The target is the RNA polymerase alpha subunit C-terminal domain-containing protein from Nannocystis.

Target sequence: MDERLDTLVEELEISVRSWNILHQAGIVYLGELVQWRPEDLLDRPSSGQKVVNELREYVTSLGFALGMELPEWKRPDGAPVARP

Starting minibinder sequence: SAEAEAQKLFDLAVKLHRSIPNEGGADEKERKFNELADKLGGSYEEKIKILEALAKRFKEAAKKEPSKALLRQFAKAYLFKLRKKLAAQKAKNQ

This is the structural model for those sequences.
């Protein structure tokens, strides 16, 4: 499993608006973020296409994608994976 | 020193953050944080050291006061901008 998926969302180089949306959704790790689809992120309170575009571009720059299926990845802290 | 400047900015940012109504939203709080950080003098390298120390202080504070997580993100976003400006400056000087 790619160890970068254990990266905390609070450590990502993204806008504060984007971070806050992820934070309010309970998304703590990059491994959680990449499993959310663009449309699910768009539906979040205070979200918008600009936020979704930023997040898509960011995860793509790391070699990931939004909407990935990661059945074997688990949160490092053992809590349930945040889902839509 | 960078640590002394970081402590001064930490204290100011915490006071400002507590004084802003929550209905103002994260964008307004970020704008006011940026106004504080914009008052820093010195080179981009010097400001980066201050902001790195500041972000670290907010990270430690957030362990006890989760509301400080937002302040850390403000510091990191500002730091990212400084690093871009430094990189652009170095490219022009070459």
């Amino acid at each position: 499993m790619d160890e970068r998926l254990d990266t905390l969302v609070e450590e990502l180089e993204i806008s504060v608006r984007s971070w806050n949306i992820l934070h309010q959704a309970g998304i703590v790790y990059l491994g959680e973020l990449v499993q959310w689809r663009p449309e699910d992120l768009l539906d979040r309170p205070s979200s918008g296409q600009k936020v979704v575009n930023e997040l898509r571009e960011y995860v793509t720059s790391l070699g990931f994608a939004l909407g990935m299926e990661l059945p074997e990845w688990k949160r490092p802290d053992g809590a349930p994976v945040a889902r839509p | 020193s960078a640590e002394a400047e970081a402590q001064k900015l930490f204290d100011l940012a915490v006071k400002l953050h507590r004084s802003i109504p929550n209905e103002g939203g994260a964008d307004e709080k970020e704008r006011k944080f940026n106004e504080l950080a914009d008052k820093l003098g010195g080179s981009y390298e010097e400001k980066i050291k201050i902001l790195e120390a500041l972000a670290k202080r907010f990270k430690e504070a957030a362990k006890k006061e989760p509301s400080k997580a937002l302040l850390r993100q403000f510091a990191k976003a500002y730091l990212f901008k400084l690093r871009k400006k430094l990189a652009a400056q170095k490219a022009k000087n070459q």

All structures and binding effects described here are computed predictions, not measurements.

## Design 1: Leu12Glu

With Leu12Glu, the binder is predicted to bind worse than the starting sequence, which remains the baseline for comparison. The binder's Leu12 lies in helix 1 and has no lasting contact with the target, yet with glutamate there the binder can no longer be placed reliably on its partner. No direct contact explains the loss. One possibility is that exchanging a hydrophobic side chain for a charged one unsettles the binder's own fold.

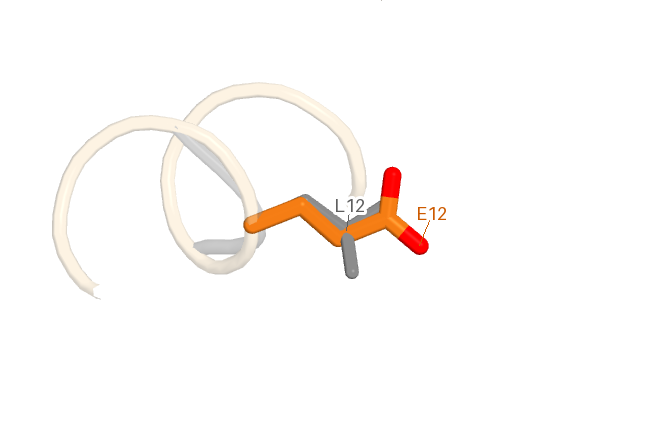
Leu12Glu is overlaid on the earlier design's pose, with the old side chain gray and the new one orange; target residues, blue in close-ups, are too distant to appear. In every panel, a dashed line is a polar contact in that particular model; the text goes by what most predictions agree on, which may be fewer bonds.

## Design 2: Ala26Val

Per the model, Ala26Val probably enhances recognition of the target by a wide margin. Alanine at this helix 2 position makes no persistent contact, whereas valine rests against the target's Val16 and Asn20. Its added methyl groups appear to bridge a gap that alanine cannot span, burying nonpolar surface with little flexibility to lose. This design becomes the baseline.

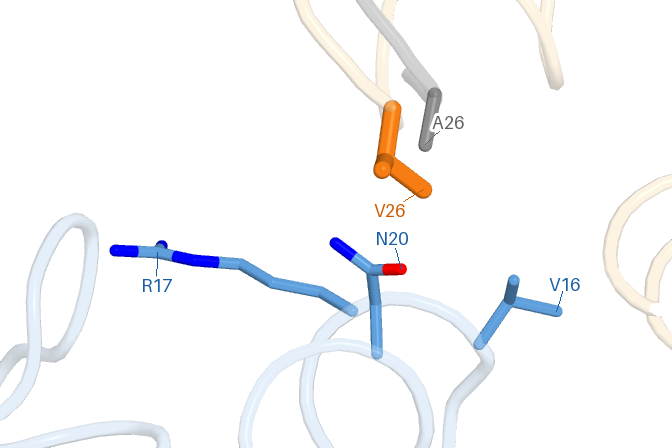
Ala26Val is shown with target residues Val16, Arg17 and Asn20.

## Design 3: Arg72His

Assessed computationally, the Arg72His binder falls far short of the baseline. Arg72, in helix 4, forms salt bridges with the target's Glu10 and Glu11. Histidine keeps no regular contact with the target, and the binder's nearby Ala69 also loses its packing against target Trp19. Being shorter than arginine and mostly uncharged at neutral pH, histidine is probably a poor partner for this acidic patch. Arginine stays.

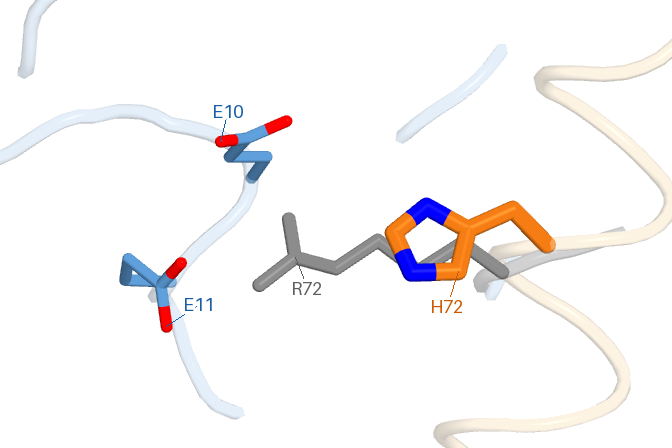
Arg72His is shown with target residues Glu10 and Glu11.

## Design 4: Gln73Glu

In silico, the affinity of the Gln73Glu variant declines steeply relative to the baseline. Gln73, in helix 4, lies against the target's Val16 and Trp19. Glutamate has nearly the same shape and preserves that packing, but it brings a negative charge close to target Glu10. With so little change in size, electrostatic repulsion is the likely cause, perhaps compounded by the cost of partly burying a carboxylate. The edit is dropped.

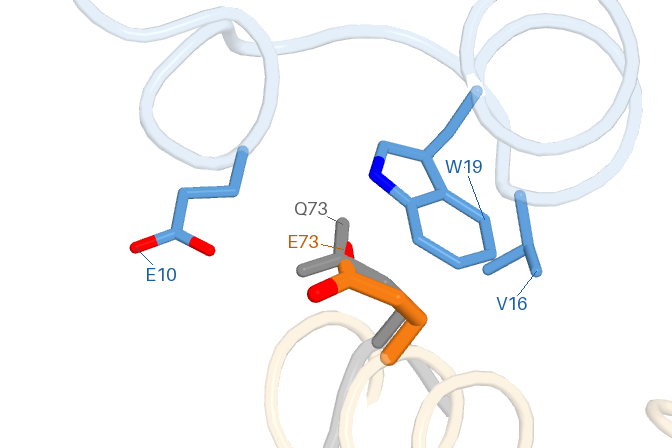
Gln73Glu appears beside the target's Glu10, Val16 and Trp19.

## Design 5: Ala69Ser

Between Ala69Ser and the baseline, the predicted binding advantage goes to the baseline. The methyl group of Ala69, in helix 4, sits against the target's Trp19, while serine only grazes that residue. A hydroxyl group favors water or a hydrogen-bond partner, so it plausibly serves less well than a plain methyl beside a large aromatic side chain. Alanine is retained.

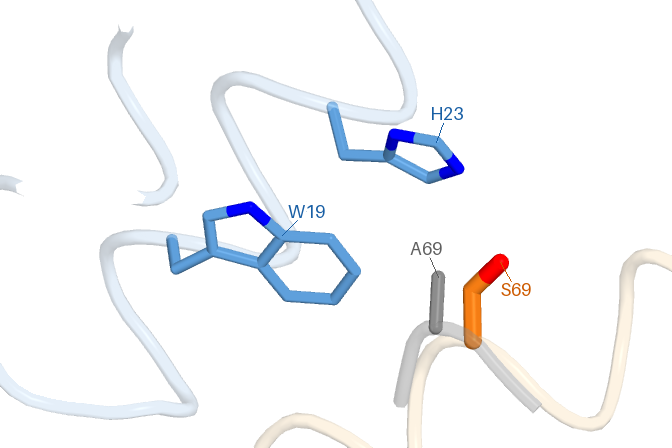
Ala69Ser is shown with target residues Trp19 and His23.

## Design 6: Gln73Arg

As for Gln73Arg, the binder ends up with far weaker predicted binding than the baseline. Arginine maintains glutamine's packing against target Val16 and Trp19 and adds hydrogen bonds to the target backbone at Glu10, Leu12 and Ile14. These contacts look favorable and do not explain the result. Fitting a bulky, charged group into this site may cost more than the new bonds repay. Glutamine stays.

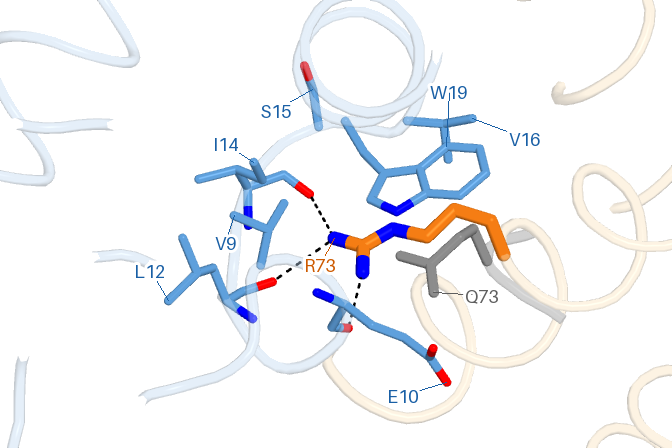
Gln73Arg is shown among target residues including Glu10, Leu12, Ile14, Val16 and Trp19.

## Design 7: Glu30Phe

According to the model, Glu30Phe probably impairs recognition of the target severely. In the baseline, Glu30 of helix 2 leans on the target's Val16. With phenylalanine in its place, the complex has no dependable predicted arrangement, so the new side chain's contacts cannot be interpreted. A rigid ring may fit badly here, or the binder may need glutamate's polar end. The edit is not kept.

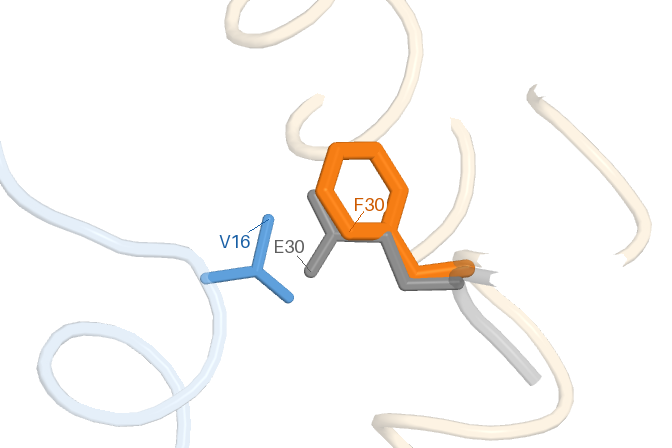
Glu30Phe is shown with the target's Val16.

## Design 8: Asp27Tyr

When Asp27Tyr is modelled, the binder greatly underperforms the baseline. Asp27, in helix 2, only brushes the target's Arg17, whereas tyrosine packs against it and forms a hydrogen bond with it. Elsewhere, binder Lys59 gains a salt bridge to target Glu11, and binder Gln73 gains a hydrogen bond to the backbone of target Glu10.

These gains leave the decline unexplained. Opposite charges attract without touching closely, however, so aspartate may offer Arg17 something that a neutral ring cannot. Aspartate is retained.

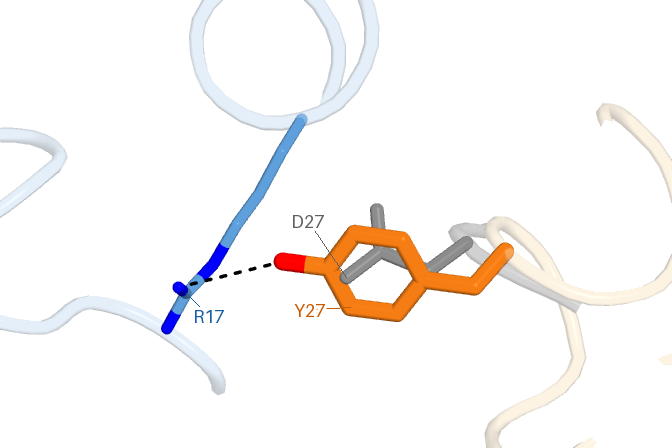
Asp27Tyr appears beside the target's Arg17.

## Design 9: Phe80Met

The computed affinity of the Phe80Met variant improves over the baseline. At this helix 4 position, both phenylalanine and methionine lie against the target's Glu13. The differences arise elsewhere: binder Lys59 forms a salt bridge with target Glu11, and binder Gln73 donates a hydrogen bond to the backbone of target Glu10.

The slimmer, more flexible methionine may let the helix settle more comfortably. The same added contacts accompany Asp27Tyr, though, so they do not guarantee a gain. Met80 joins Val26 in the new baseline.

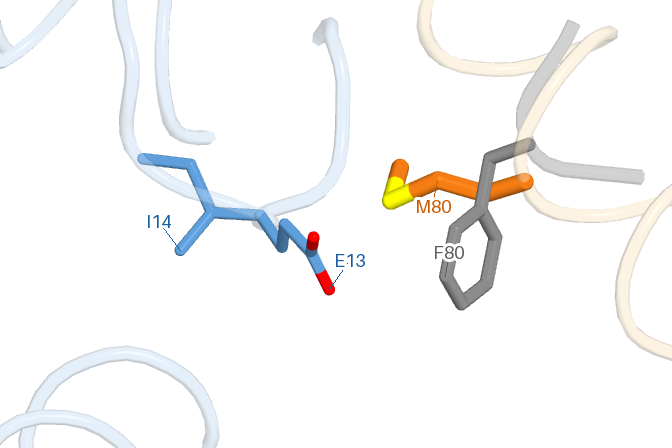
Phe80Met is shown with target residues Glu13 and Ile14.

## Design 10: Ala77His

Set against Ala77His, the baseline has the advantage in predicted binding. Ala77, in helix 4, scarcely reaches the target's Val16, and histidine makes fuller contact with it. At the same time, binder residues Lys59 and Arg72 lose their salt bridges to target Glu11, and binder Gln73 loses its hydrogen bond to the target's Glu10 backbone. The larger side chain may act as a wedge that displaces these polar groups. Alanine stays.

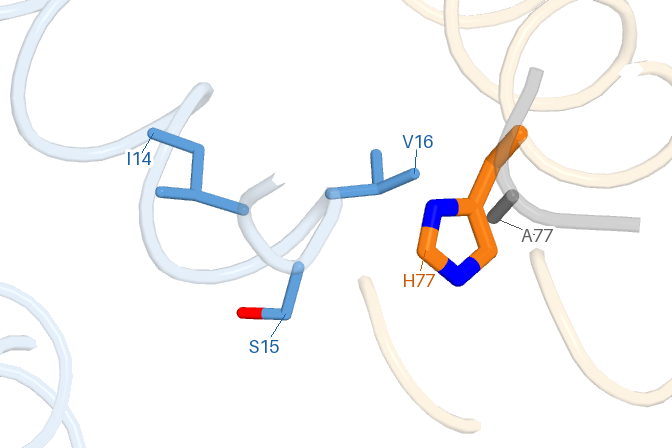
Ala77His is shown with target residues Ile14, Ser15 and Val16.

## Design 11: Ala69Tyr

With Ala69Tyr, the binder is expected to bind worse than the baseline. Tyrosine contacts target Trp19 as alanine does, but its neighbors along helix 4 rearrange. Arg72 gains a hydrogen bond to the backbone of target Glu10 while Lys76 loses its own; Gln73 now packs against target Glu10, and Lys76 against target Glu11.

Taken with the serine result, this suggests that position 69 suits a side chain that is both small and nonpolar. The edit is dropped.

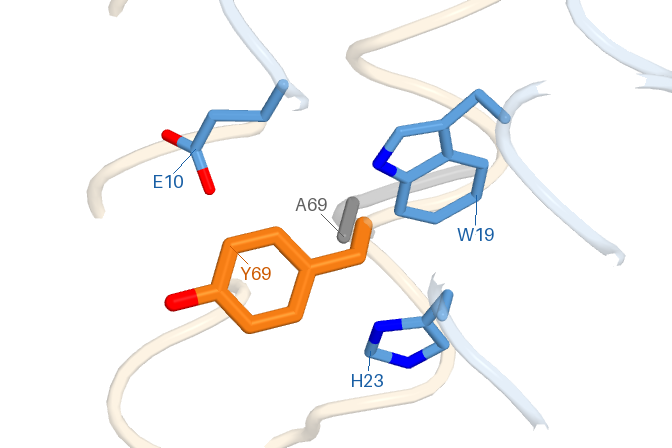
Ala69Tyr appears with the target's Glu10, Trp19 and His23.

## Design 12: Glu30Val

Per the model, Glu30Val probably weakens recognition of the target greatly. Valine touches target Val16, as glutamate does, so the contacts offer no clear reason. Valine is less favorable in a helix and lacks a charged tip that can face water or nearby basic residues. The missing charge is a feature shared with phenylalanine and could contribute to both losses. Glutamate is retained.

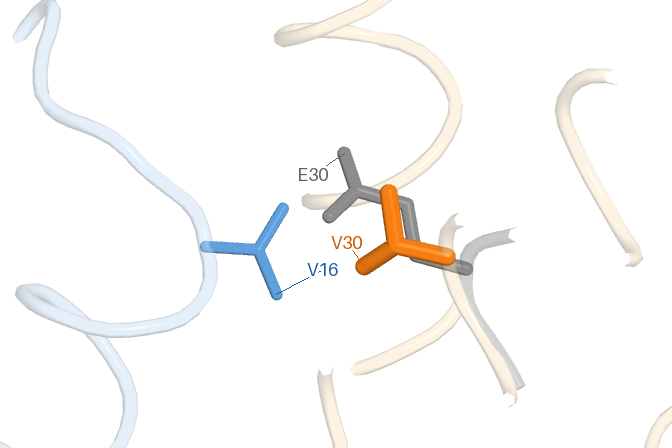
Glu30Val is shown with the target's Val16.

## Design 13: Met80Lys

Assessed in the model, the Met80Lys binder underperforms the baseline. Methionine packs against target Glu13, whereas lysine makes only glancing contact and forms no salt bridge with it, despite the opposite charge. Binder Lys76 does gain a salt bridge to target Glu11, but the net effect is still unfavorable. Alongside the phenylalanine comparison, this suggests that pliable, nonpolar packing matters more at position 80 than charge. Methionine stays.

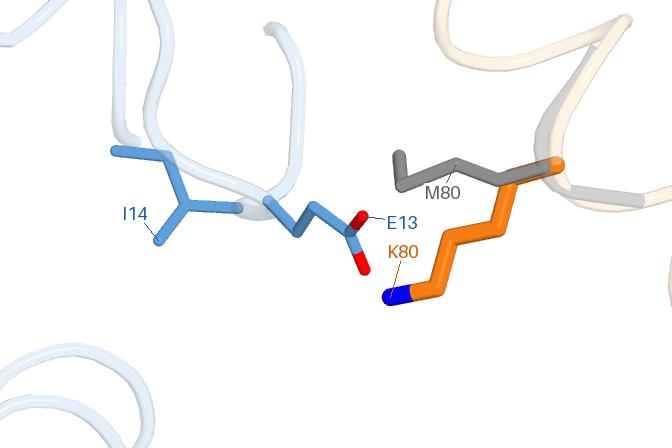
Met80Lys is shown with target residues Glu13 and Ile14.

## Design 14: Glu30Leu

In silico, affinity declines with Glu30Leu relative to the baseline. Leucine keeps the contact with target Val16, and binder Lys76 gains a hydrogen bond to the backbone of target Leu12. However, binder Val26 parts from target Val16 and Asn20, and binder Gln73 also leaves Val16.

Leucine is well suited to helices, which may be why it costs less than valine. Still, every hydrophobic replacement tried here fares worse, pointing to a role for glutamate's polar character. The baseline is unchanged.

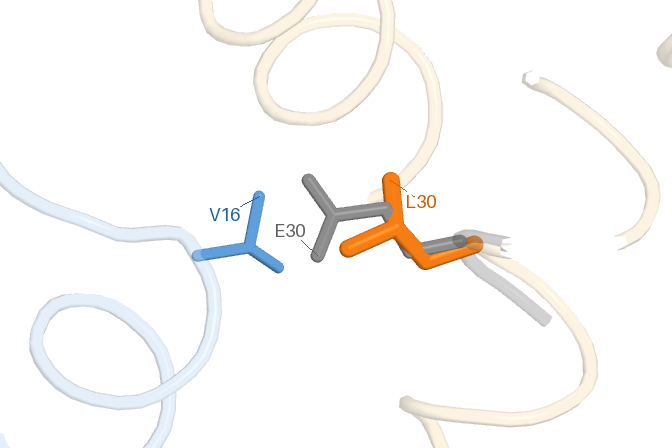
Glu30Leu appears beside the target's Val16.

## Design 15: Arg72Ser

In a comparison of Arg72Ser with the baseline, predicted binding favors the baseline. Serine has no sustained contact with the target, so arginine's salt bridges to target Glu10 and Glu11 disappear. Binder Lys59 switches its salt bridge from Glu11 to Glu10, and binder Gln73 loses its hydrogen bond to the Glu10 backbone. As with histidine, the likely deficit is the lack of a long, positively charged side chain. Arginine is retained.

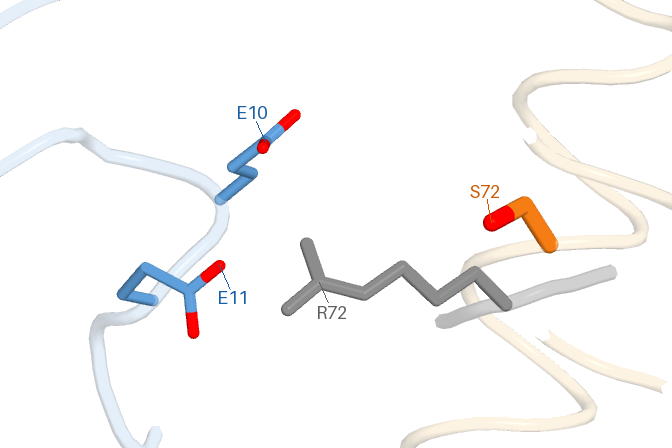
Arg72Ser is shown with target residues Glu10 and Glu11.

## Design 16: Leu70Phe

As for Leu70Phe, the binder is predicted to bind about as well as the baseline. Both side chains at this helix 4 position rest on the target's Trp19. With phenylalanine, binder Lys76 gains a hydrogen bond to the backbone of target Leu12, while binder Val26 loses contact with target Val16 and Asn20, and binder Gln73 with Val16. An aromatic ring is a reasonable partner for tryptophan, and the gains and losses may roughly cancel. Without a clear benefit, leucine stays.

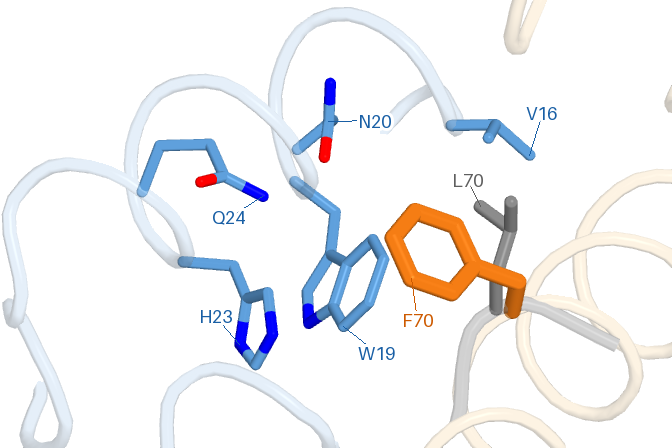
Leu70Phe is shown with target residues Val16, Trp19, Asn20, His23 and Gln24.

## Design 17: Gln73Lys

The model indicates that Gln73Lys probably causes a large loss of target recognition. Lysine reproduces glutamine's contacts, bonding to the backbone of target Glu10 and lying against target Val16 and Trp19. Around it, binder Lys59 loses its salt bridge to target Glu11, and binder Lys76 loses its hydrogen bond to the Glu10 backbone.

Glutamate, arginine and lysine all fare far worse than glutamine, suggesting that this partly nonpolar site tolerates neither sign of charge. The edit is dropped.

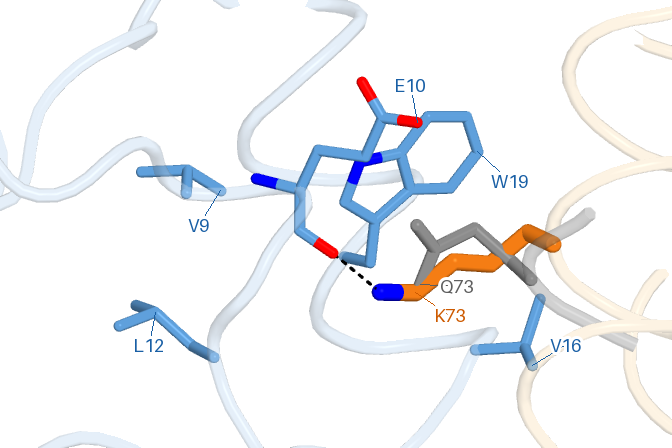
Gln73Lys is shown among target residues including Glu10, Val16 and Trp19.

## Design 18: Leu70Lys

Evaluated computationally, the Leu70Lys binder performs far below the baseline. Lysine still lies against target Trp19, and binder Lys76 gains a hydrogen bond to the backbone of target Leu12, but binder Val26 loses contact with target Val16. Phenylalanine causes similar shifts without a penalty, so the charge is the more plausible culprit. An ammonium group is costly to withdraw from water into a hydrophobic contact. Leucine is retained.

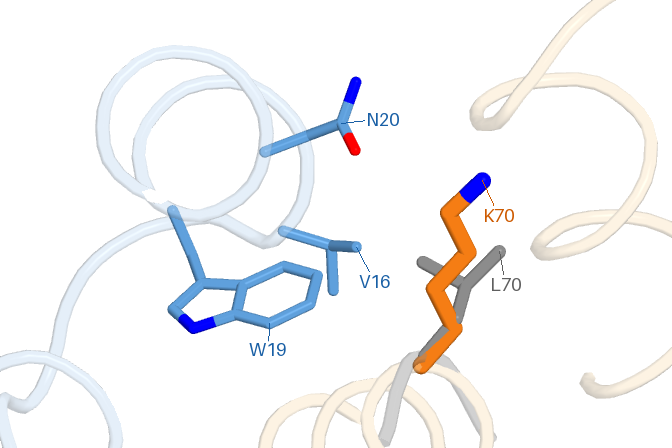
Leu70Lys appears with the target's Val16, Trp19 and Asn20.

## Design 19: Ala53Val

The computed affinity of the Ala53Val variant is on par with the baseline. Position 53 lies in helix 3, and neither alanine nor valine engages the target consistently. The binder appears to absorb the extra bulk with little consequence for the interface. The edit is not carried forward.

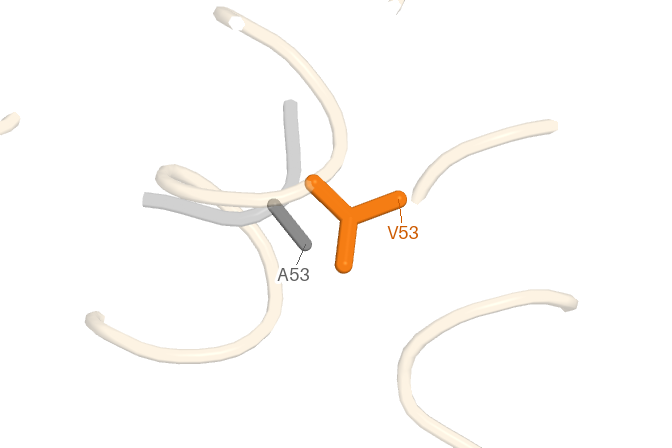
Ala53Val is shown with no target residue near enough to be drawn.

## The resulting binder

The best design overall is Ala26Val/Phe80Met, which is predicted to bind far better than the starting sequence and has a confidently modelled interface.

Final sequence: SAEAEAQKLFDLAVKLHRSIPNEGGVDEKERKFNELADKLGGSYEEKIKILEALAKRFKEAAKKEPSKALLRQFAKAYLMKLRKKLAAQKAKNQ

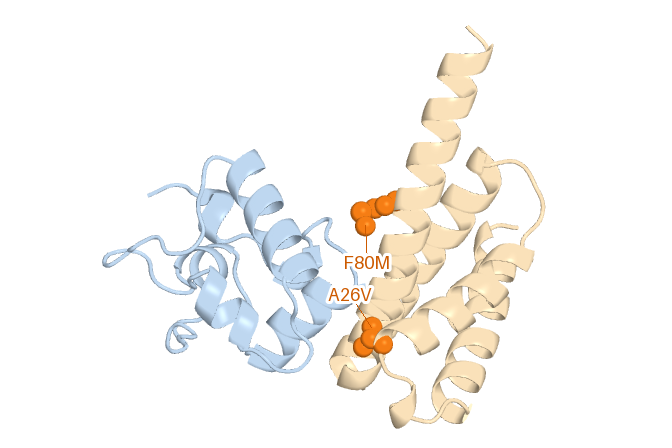
The whole final complex is shown with the target pale blue, the binder pale orange and the side chains changed by Ala26Val/Phe80Met as orange spheres.

## What the target wants from a binder

The predictions favor a binder that uses helices 2 and 4 to cover the target's Val16 and Trp19 with well-fitted side chains. On the binder, this means valine at position 26, which also reaches target Asn20, a small nonpolar alanine at 69, and a hydrophobic leucine or phenylalanine at 70. Binder Phe74 also lies against target Val16, although no edit tests it.

Along the target's acidic stretch, the predictions favor positive charge only in particular places. Binder Arg72 pairs with target Glu10 and Glu11, supported by the untested Lys59, which bridges to Glu11, and Lys76, which bonds to the Glu10 backbone. Binder position 73 does best with neutral glutamine, which links that backbone to the hydrophobic patch. At position 80, flexible methionine is preferred over phenylalanine or lysine against target Glu13.

The changes to avoid in the binder, on these predictions, are charge at 73, lysine at 70, glutamate at 12, short or neutral replacements for Arg72, serine or tyrosine at 69, and a bulky residue such as histidine at 77. Asp27 and Glu30 are best left acidic, since the aromatic and hydrophobic replacements tried all lower predicted binding, even when they preserve or add contacts.